The chemical problem at this site on the copper chaperone PCu(A)C was to cover two kinds of surface at once. Its strands present flexible methionines and aromatic rings among polar side chains, while the neighbouring loops mix small hydrophobic patches with exposed backbone. The binder was a helical miniprotein of 92 residues. All structures and outcomes here are a model's predictions, plausible but never verified by experiment.

Target sequence: MMRTLALALFTLVSVAACSQPASVEVKDVWTRATIGEAKQAAVFMTLTSPAGDRLVRASTTVAERTDLMTMETKDGQMSMSYVDGIDVPANQTVSLDPSGLHVWLAGVERPLTAGETFPLELTFEKAGDVRVEVHVVAPTASPPHASMGM

Starting binder, the first baseline: NEEKKELEKLLKKIMELFGPEFMYILKEMKKGGMEKEVKEILNARNPKEFEKALENAIKYLKENPDKVKKAKSYEKQLKFYLEQFKKAVKSQ

Mutations always refer to the binder, and target residues are identified as such.

## Variant 1: F18Q+Y24V

F18, in a loop, grazed target R32, while Y24, on helix 2, hydrogen-bonded to target Q40 and packed against it and W104. With both mutated, the binder was predicted to bind less strongly. Q18 reached target I35, and V24 lay against target M80 and W104. Losing Q40 may have mattered, though binder E16 also lost its backbone bond to target R32.

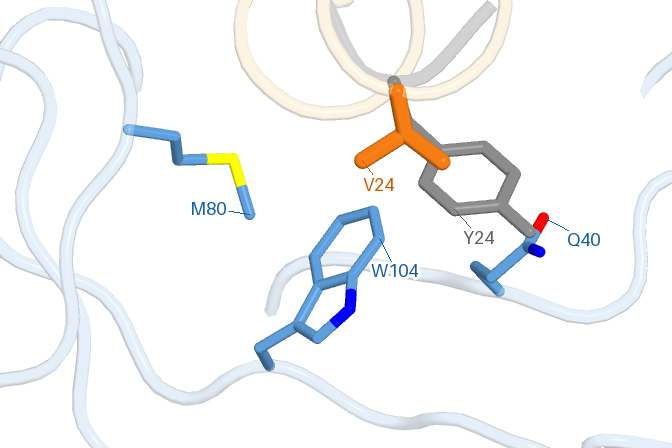
Y24V beside target Q40, M80 and W104, with the old side chain gray, the new one orange and the target's residues blue. These views use one predicted model apiece and draw its polar contacts as dashes; the discussion ignores those that don't recur across predictions.

## Variant 2: M23Y+Y24P

M23 sat among target M71, M78 and M80, next to Y24 on target Q40 and W104. In silico, affinity hardly changed, so the baseline stayed. Y23 kept target M71 and M78, and P24 met M80 and W104. Losing Q40 was therefore tolerable here, perhaps offset by new contacts from helix 5 to target I35 and T140.

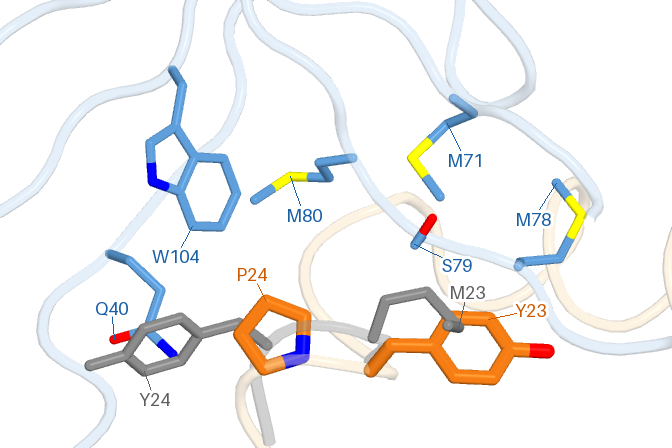
M23Y+Y24P with target Q40, M71, M78, M80 and W104.

## Variant 3: P20I+F80W

P20, on helix 2, nestled among target A42, F44, M71, M80, P98, H102 and W104. F80, on helix 5, covered target I35, P139 and T140. After these mutations, predicted affinity fell sharply. W80 kept the same partners, but I20 held only target M71 and H102, and binder E21 lost its contacts. A branched side chain probably seated poorly where proline's compact ring had fitted.

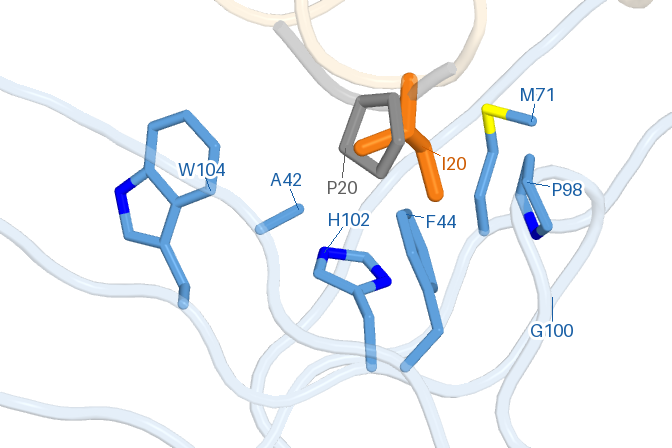
P20I with target A42, F44, M71, H102 and W104.

## Variant 4: P20A+Y24L

P20 occupied that largely hydrophobic pocket, with Y24 alongside on target Q40 and W104. This pair weakened predicted affinity. A20 touched target F44, P98 and H102 and made a backbone hydrogen bond to P98, which proline, lacking an amide hydrogen, cannot donate. Yet it lost target A42, M71, M80 and W104, and L24 traded Q40 for M80. Smallness alone seemed insufficient.

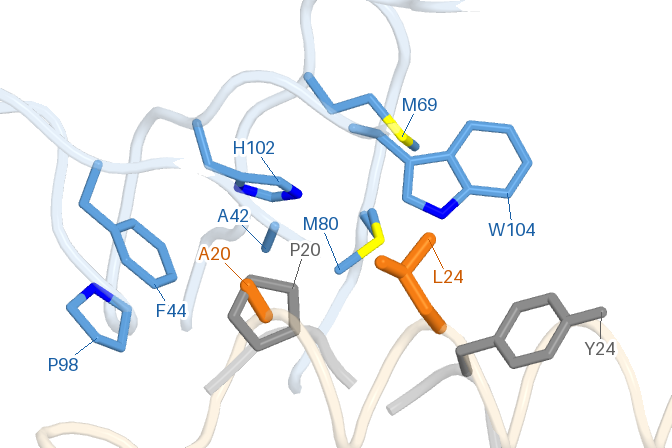
P20A+Y24L with target F44, M80, P98, H102 and W104.

## Variant 5: E16P+E21D

E16, on helix 1, bonded through its backbone to target R32. E21 hydrogen-bonded to the backbone of target A42 and leaned on W104. So mutated, the binder was expected to bind about as strongly, and the baseline stood. P16 kept the backbone bond and touched target P143, while the shorter D21 bonded to target Q40, plausibly a fair exchange.

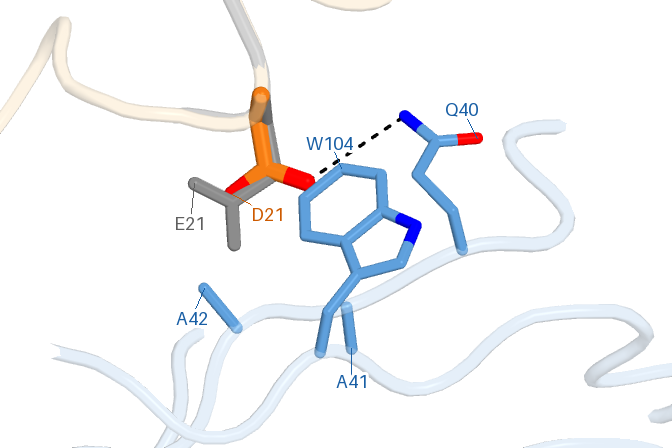
E21D with target Q40, A41, A42 and W104.

## Variant 6: L11Q+F18Q

L11, on helix 1, packed against target M78, and F18 only brushed target R32. In the model, this pair raised affinity, and it became the baseline. Q11 had no steady contact, Q18 lay on target I35, and binder E16 lost its bond to target R32. Glutamine may suit these partly exposed positions, but neither mutation was tested alone.

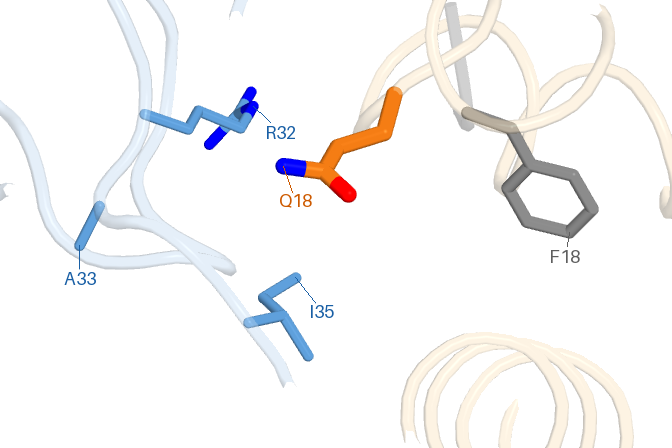
F18Q with target R32, A33 and I35.

## Variant 7: Q77Y+Q84D

On helix 5, Q77 rested against target I35 and A38, and Q84 skimmed target T140. The variant showed a computed loss of affinity relative to the new baseline. Y77 retained only I35, and D84 remained marginal. Binder Q18 and E21 also lost their contacts, suggesting that the binder had shifted, perhaps to accommodate the ring.

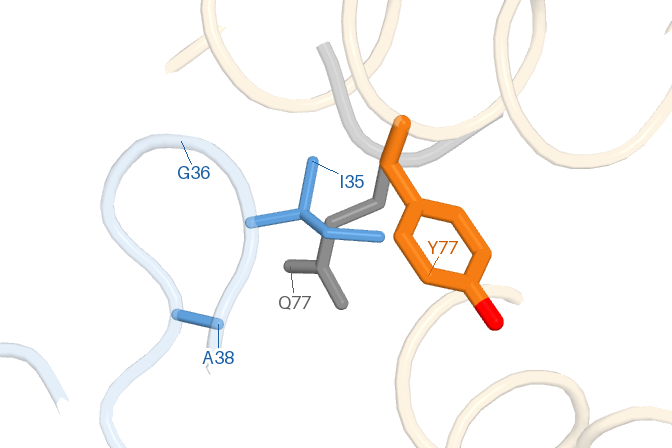
Q77Y with target I35, G36 and A38.

## Variant 8: L17F+P20L

L17 now supplied the backbone hydrogen bond to target R32, and P20 filled the pocket by target H102 and W104. These mutations greatly weakened predicted affinity. The model could not place the binder reliably, so no new contacts could be read. Crowding by leucine in the pocket was a reasonable guess.

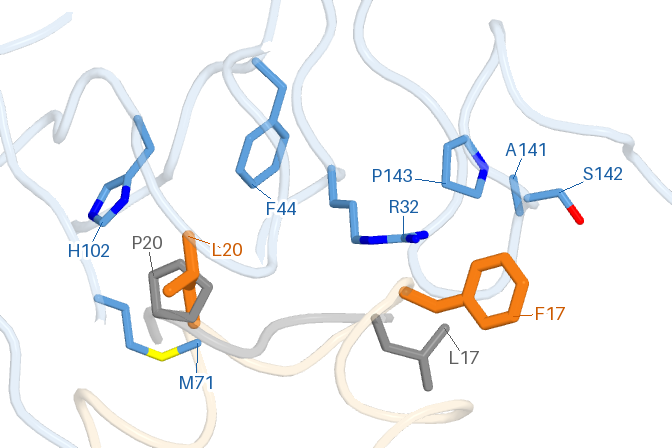
L17F+P20L with target R32, F44, M71 and H102.

## Variant 9: Y24F+S73Q

Y24 packed against target Q40 and W104, without a hydrogen bond in this baseline. S73, on helix 5, bonded to the backbone of target G36 and E37. With both replaced, weaker binding was predicted. F24 kept tyrosine's partners, whereas Q73 lay against target E37 and A38 without serine's bonds, and binder K76 lost its salt bridge to target E37. A short hydroxyl probably suits this loop better.

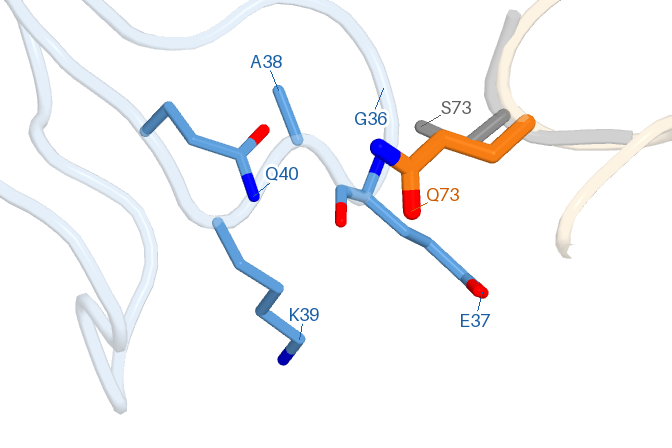
S73Q with target G36, E37 and A38.

## Variant 10: K76N+Q77Y

K76 lay along target G36 and formed a salt bridge with E37, while Q77 touched target I35 and A38. In silico, affinity dropped steeply. N76 only grazed target I35, Y77 again lacked A38, and binder S73 lost its bond to target E37. Short, neutral asparagine could not replace lysine's reach or charge, which likely loosened the hold on this loop.

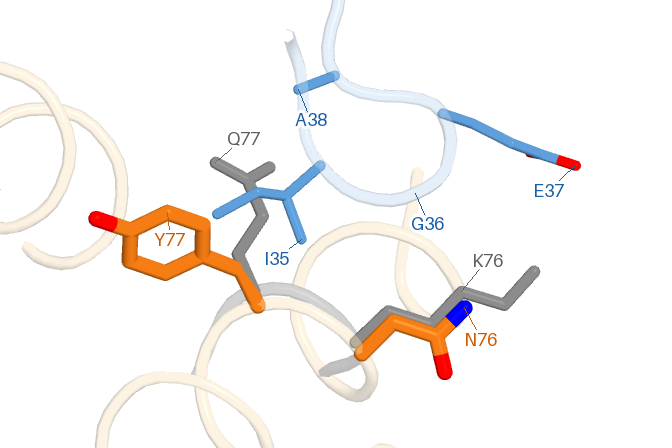
K76N+Q77Y with target I35, G36, E37 and A38.

## Variant 11: Q18Y+F80M

Q18 touched target I35, and F80 spanned target I35, P139 and T140. A large predicted loss of affinity followed these mutations. Y18 left I35 and made a backbone bond to target R32. Binder M80 kept phenylalanine's partners, but K76 lost target G36 and E37, and binder Q77 lost target A38. A flexible chain may brace helix 5 less well than a ring, though Y18 could share the blame.

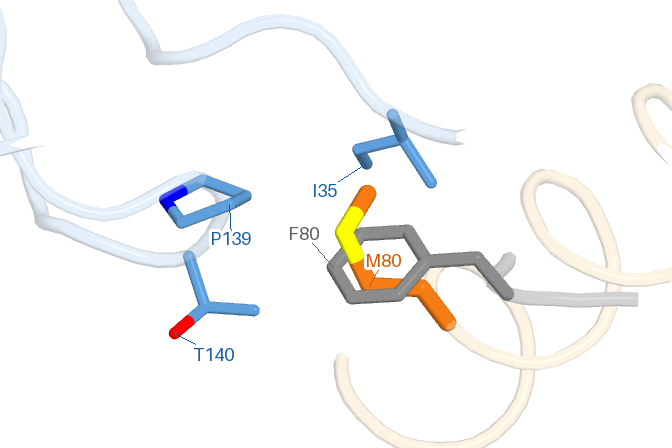
F80M with target I35, P139 and T140.

## Variant 12: P20Y+E21W

P20 sat in its pocket, with E21 bonded to the backbone of target A42 and touching W104. Two aromatic replacements severely weakened predicted affinity. No dependable binding arrangement emerged, possibly because tyrosine was too large for the pocket.

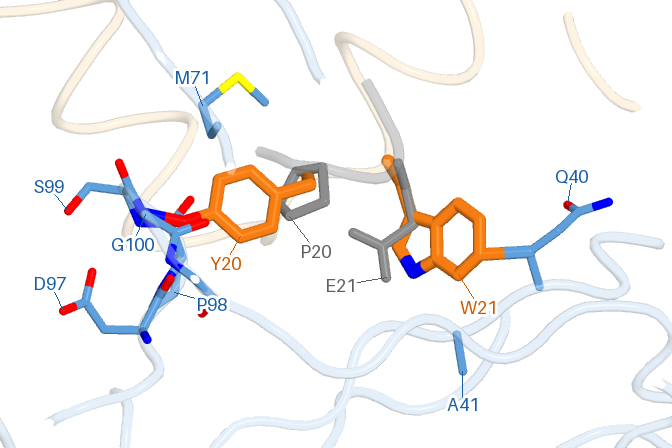
P20Y+E21W with target Q40, A41, M71 and P98.

## Variant 13: P20L+E21K

The same pocket proline and the glutamate on target A42 and W104 were replaced again. This binder was expected to bind far less strongly. Its placement was too uncertain to interpret, as in variant 8, and the shared P20L was the likeliest cause.

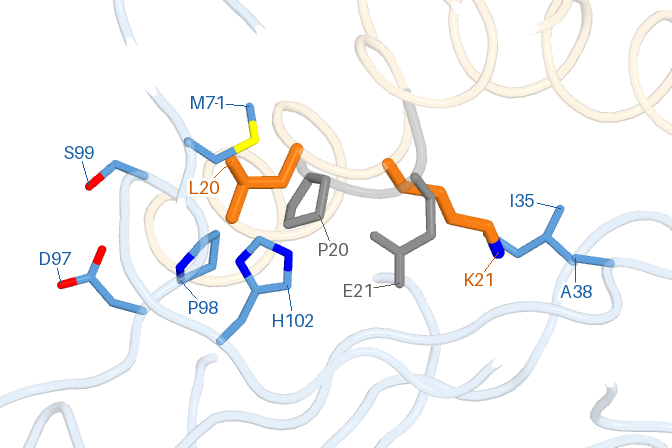
P20L+E21K laid onto the earlier design's pose, with target M71, P98 and H102.

## Variant 14: I41L+K70A

I41, on helix 3, had no steady target contact, and K70, in a loop, brushed target K39 and Q40. In the model, affinity rose, and both mutations were carried forward. Neither new residue held a steady contact, so the interface offered no clear explanation. Removing a positive charge near target K39 may have helped, as might altered packing within the binder.

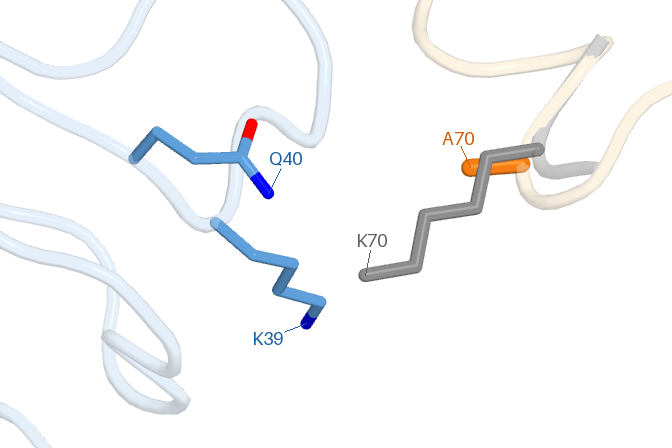
K70A with target K39 and Q40.

## Variant 15: L17F+E21A

L17 bonded through its backbone to target R32, and E21 engaged target A42 and W104. After mutation, computed affinity fell below the new baseline's. F17 kept the backbone bond and added target T140, but A21 barely reached target W104. Losing the A42 bond with nothing in its place was a plausible cause.

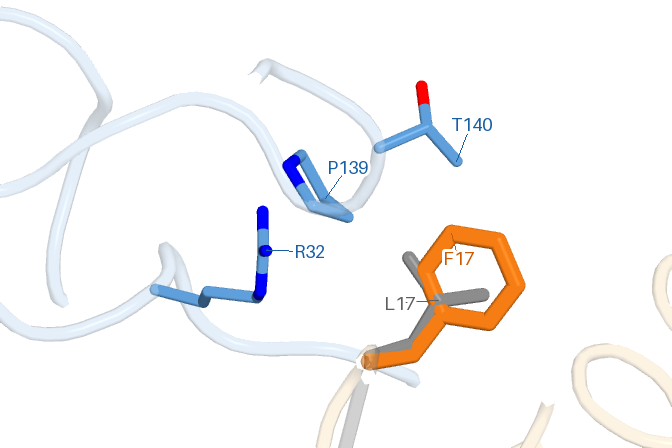
L17F with target R32, P139 and T140.

## Variant 16: L17R+E21W

Again the starting points were L17 at target R32 and E21 at target A42 and W104. This pair left predicted affinity about level, and the baseline was kept. R17 preserved the backbone bond and packed against target R32 and T140. W21 spread over target R32, A41, A42 and F44 and bonded to the Q40 backbone, apparently compensating for glutamate. That tolerance pointed toward P20Y as the trouble in variant 12.

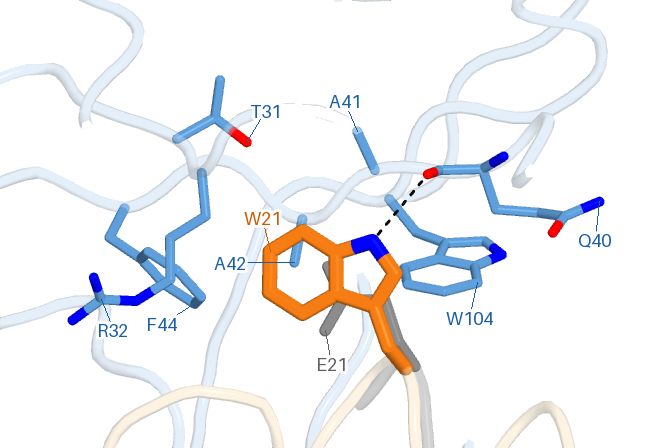
E21W with target R32, Q40, A41, A42 and F44.

## Variant 17: P20F+M23Q

P20 contacted target A42, M71, P98, H102 and W104, and M23 packed against target M71 and M78. With both mutated, much weaker binding was predicted. F20 touched much of the pocket but lost A42, while polar Q23 scarcely met the methionines. The ring may have propped helix 2 away from them, or glutamine may simply have suited them poorly.

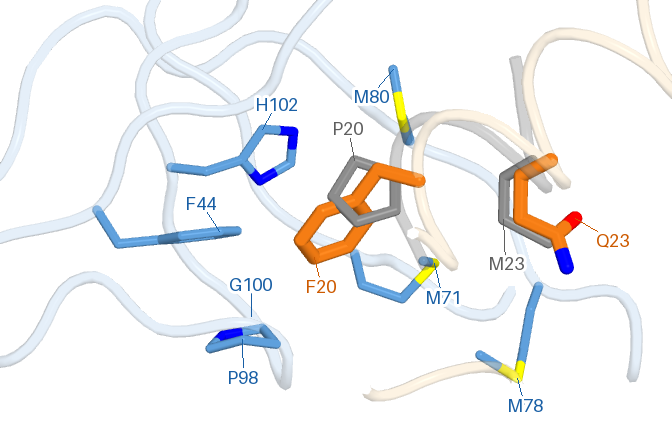
P20F+M23Q with target F44, M71, M78, P98 and H102.

## What the target wants

The best design was variant 14, carrying L11Q+F18Q+I41L+K70A. It was predicted to bind far better than the start, with a confidently modelled interface.

Final binder: NEEKKELEKLQKKIMELQGPEFMYILKEMKKGGMEKEVKELLNARNPKEFEKALENAIKYLKENPDKVKAAKSYEKQLKFYLEQFKKAVKSQ

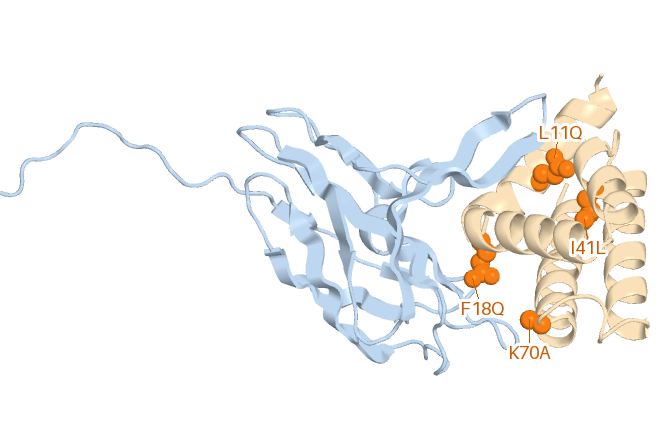
The final complex, with the target pale blue, the binder pale orange and the side chains that differ from the start as orange spheres.

Although mutations always came in pairs, the predictions most consistently favored proline at binder position 20, against target A42, M71, P98, H102 and W104. Every variant replacing it lost ground, heavily so with larger side chains. Nearby, they favored hydrophobic M15 on target M78, methionine or tyrosine at 23 on target M71 and M78, and tyrosine at 24 on target Q40 and W104, though proline there was tolerated alongside Y23. Position 21 accepted glutamate, aspartate or tryptophan, each hydrogen-bonding to target A42 or Q40. Position 17 mainly offered its backbone to target R32.

Along the target loops, the predictions favored binder S73 bonding to backbone, K76 pairing with target E37, Q18 and Q77 lying against target I35, and F80 covering target I35, P139 and T140. On this paired evidence, they argued against bulk at 20, alanine at 21, glutamine at 23 or 73, tyrosine at 77, and giving up the charge at 76 or the phenylalanine at 80.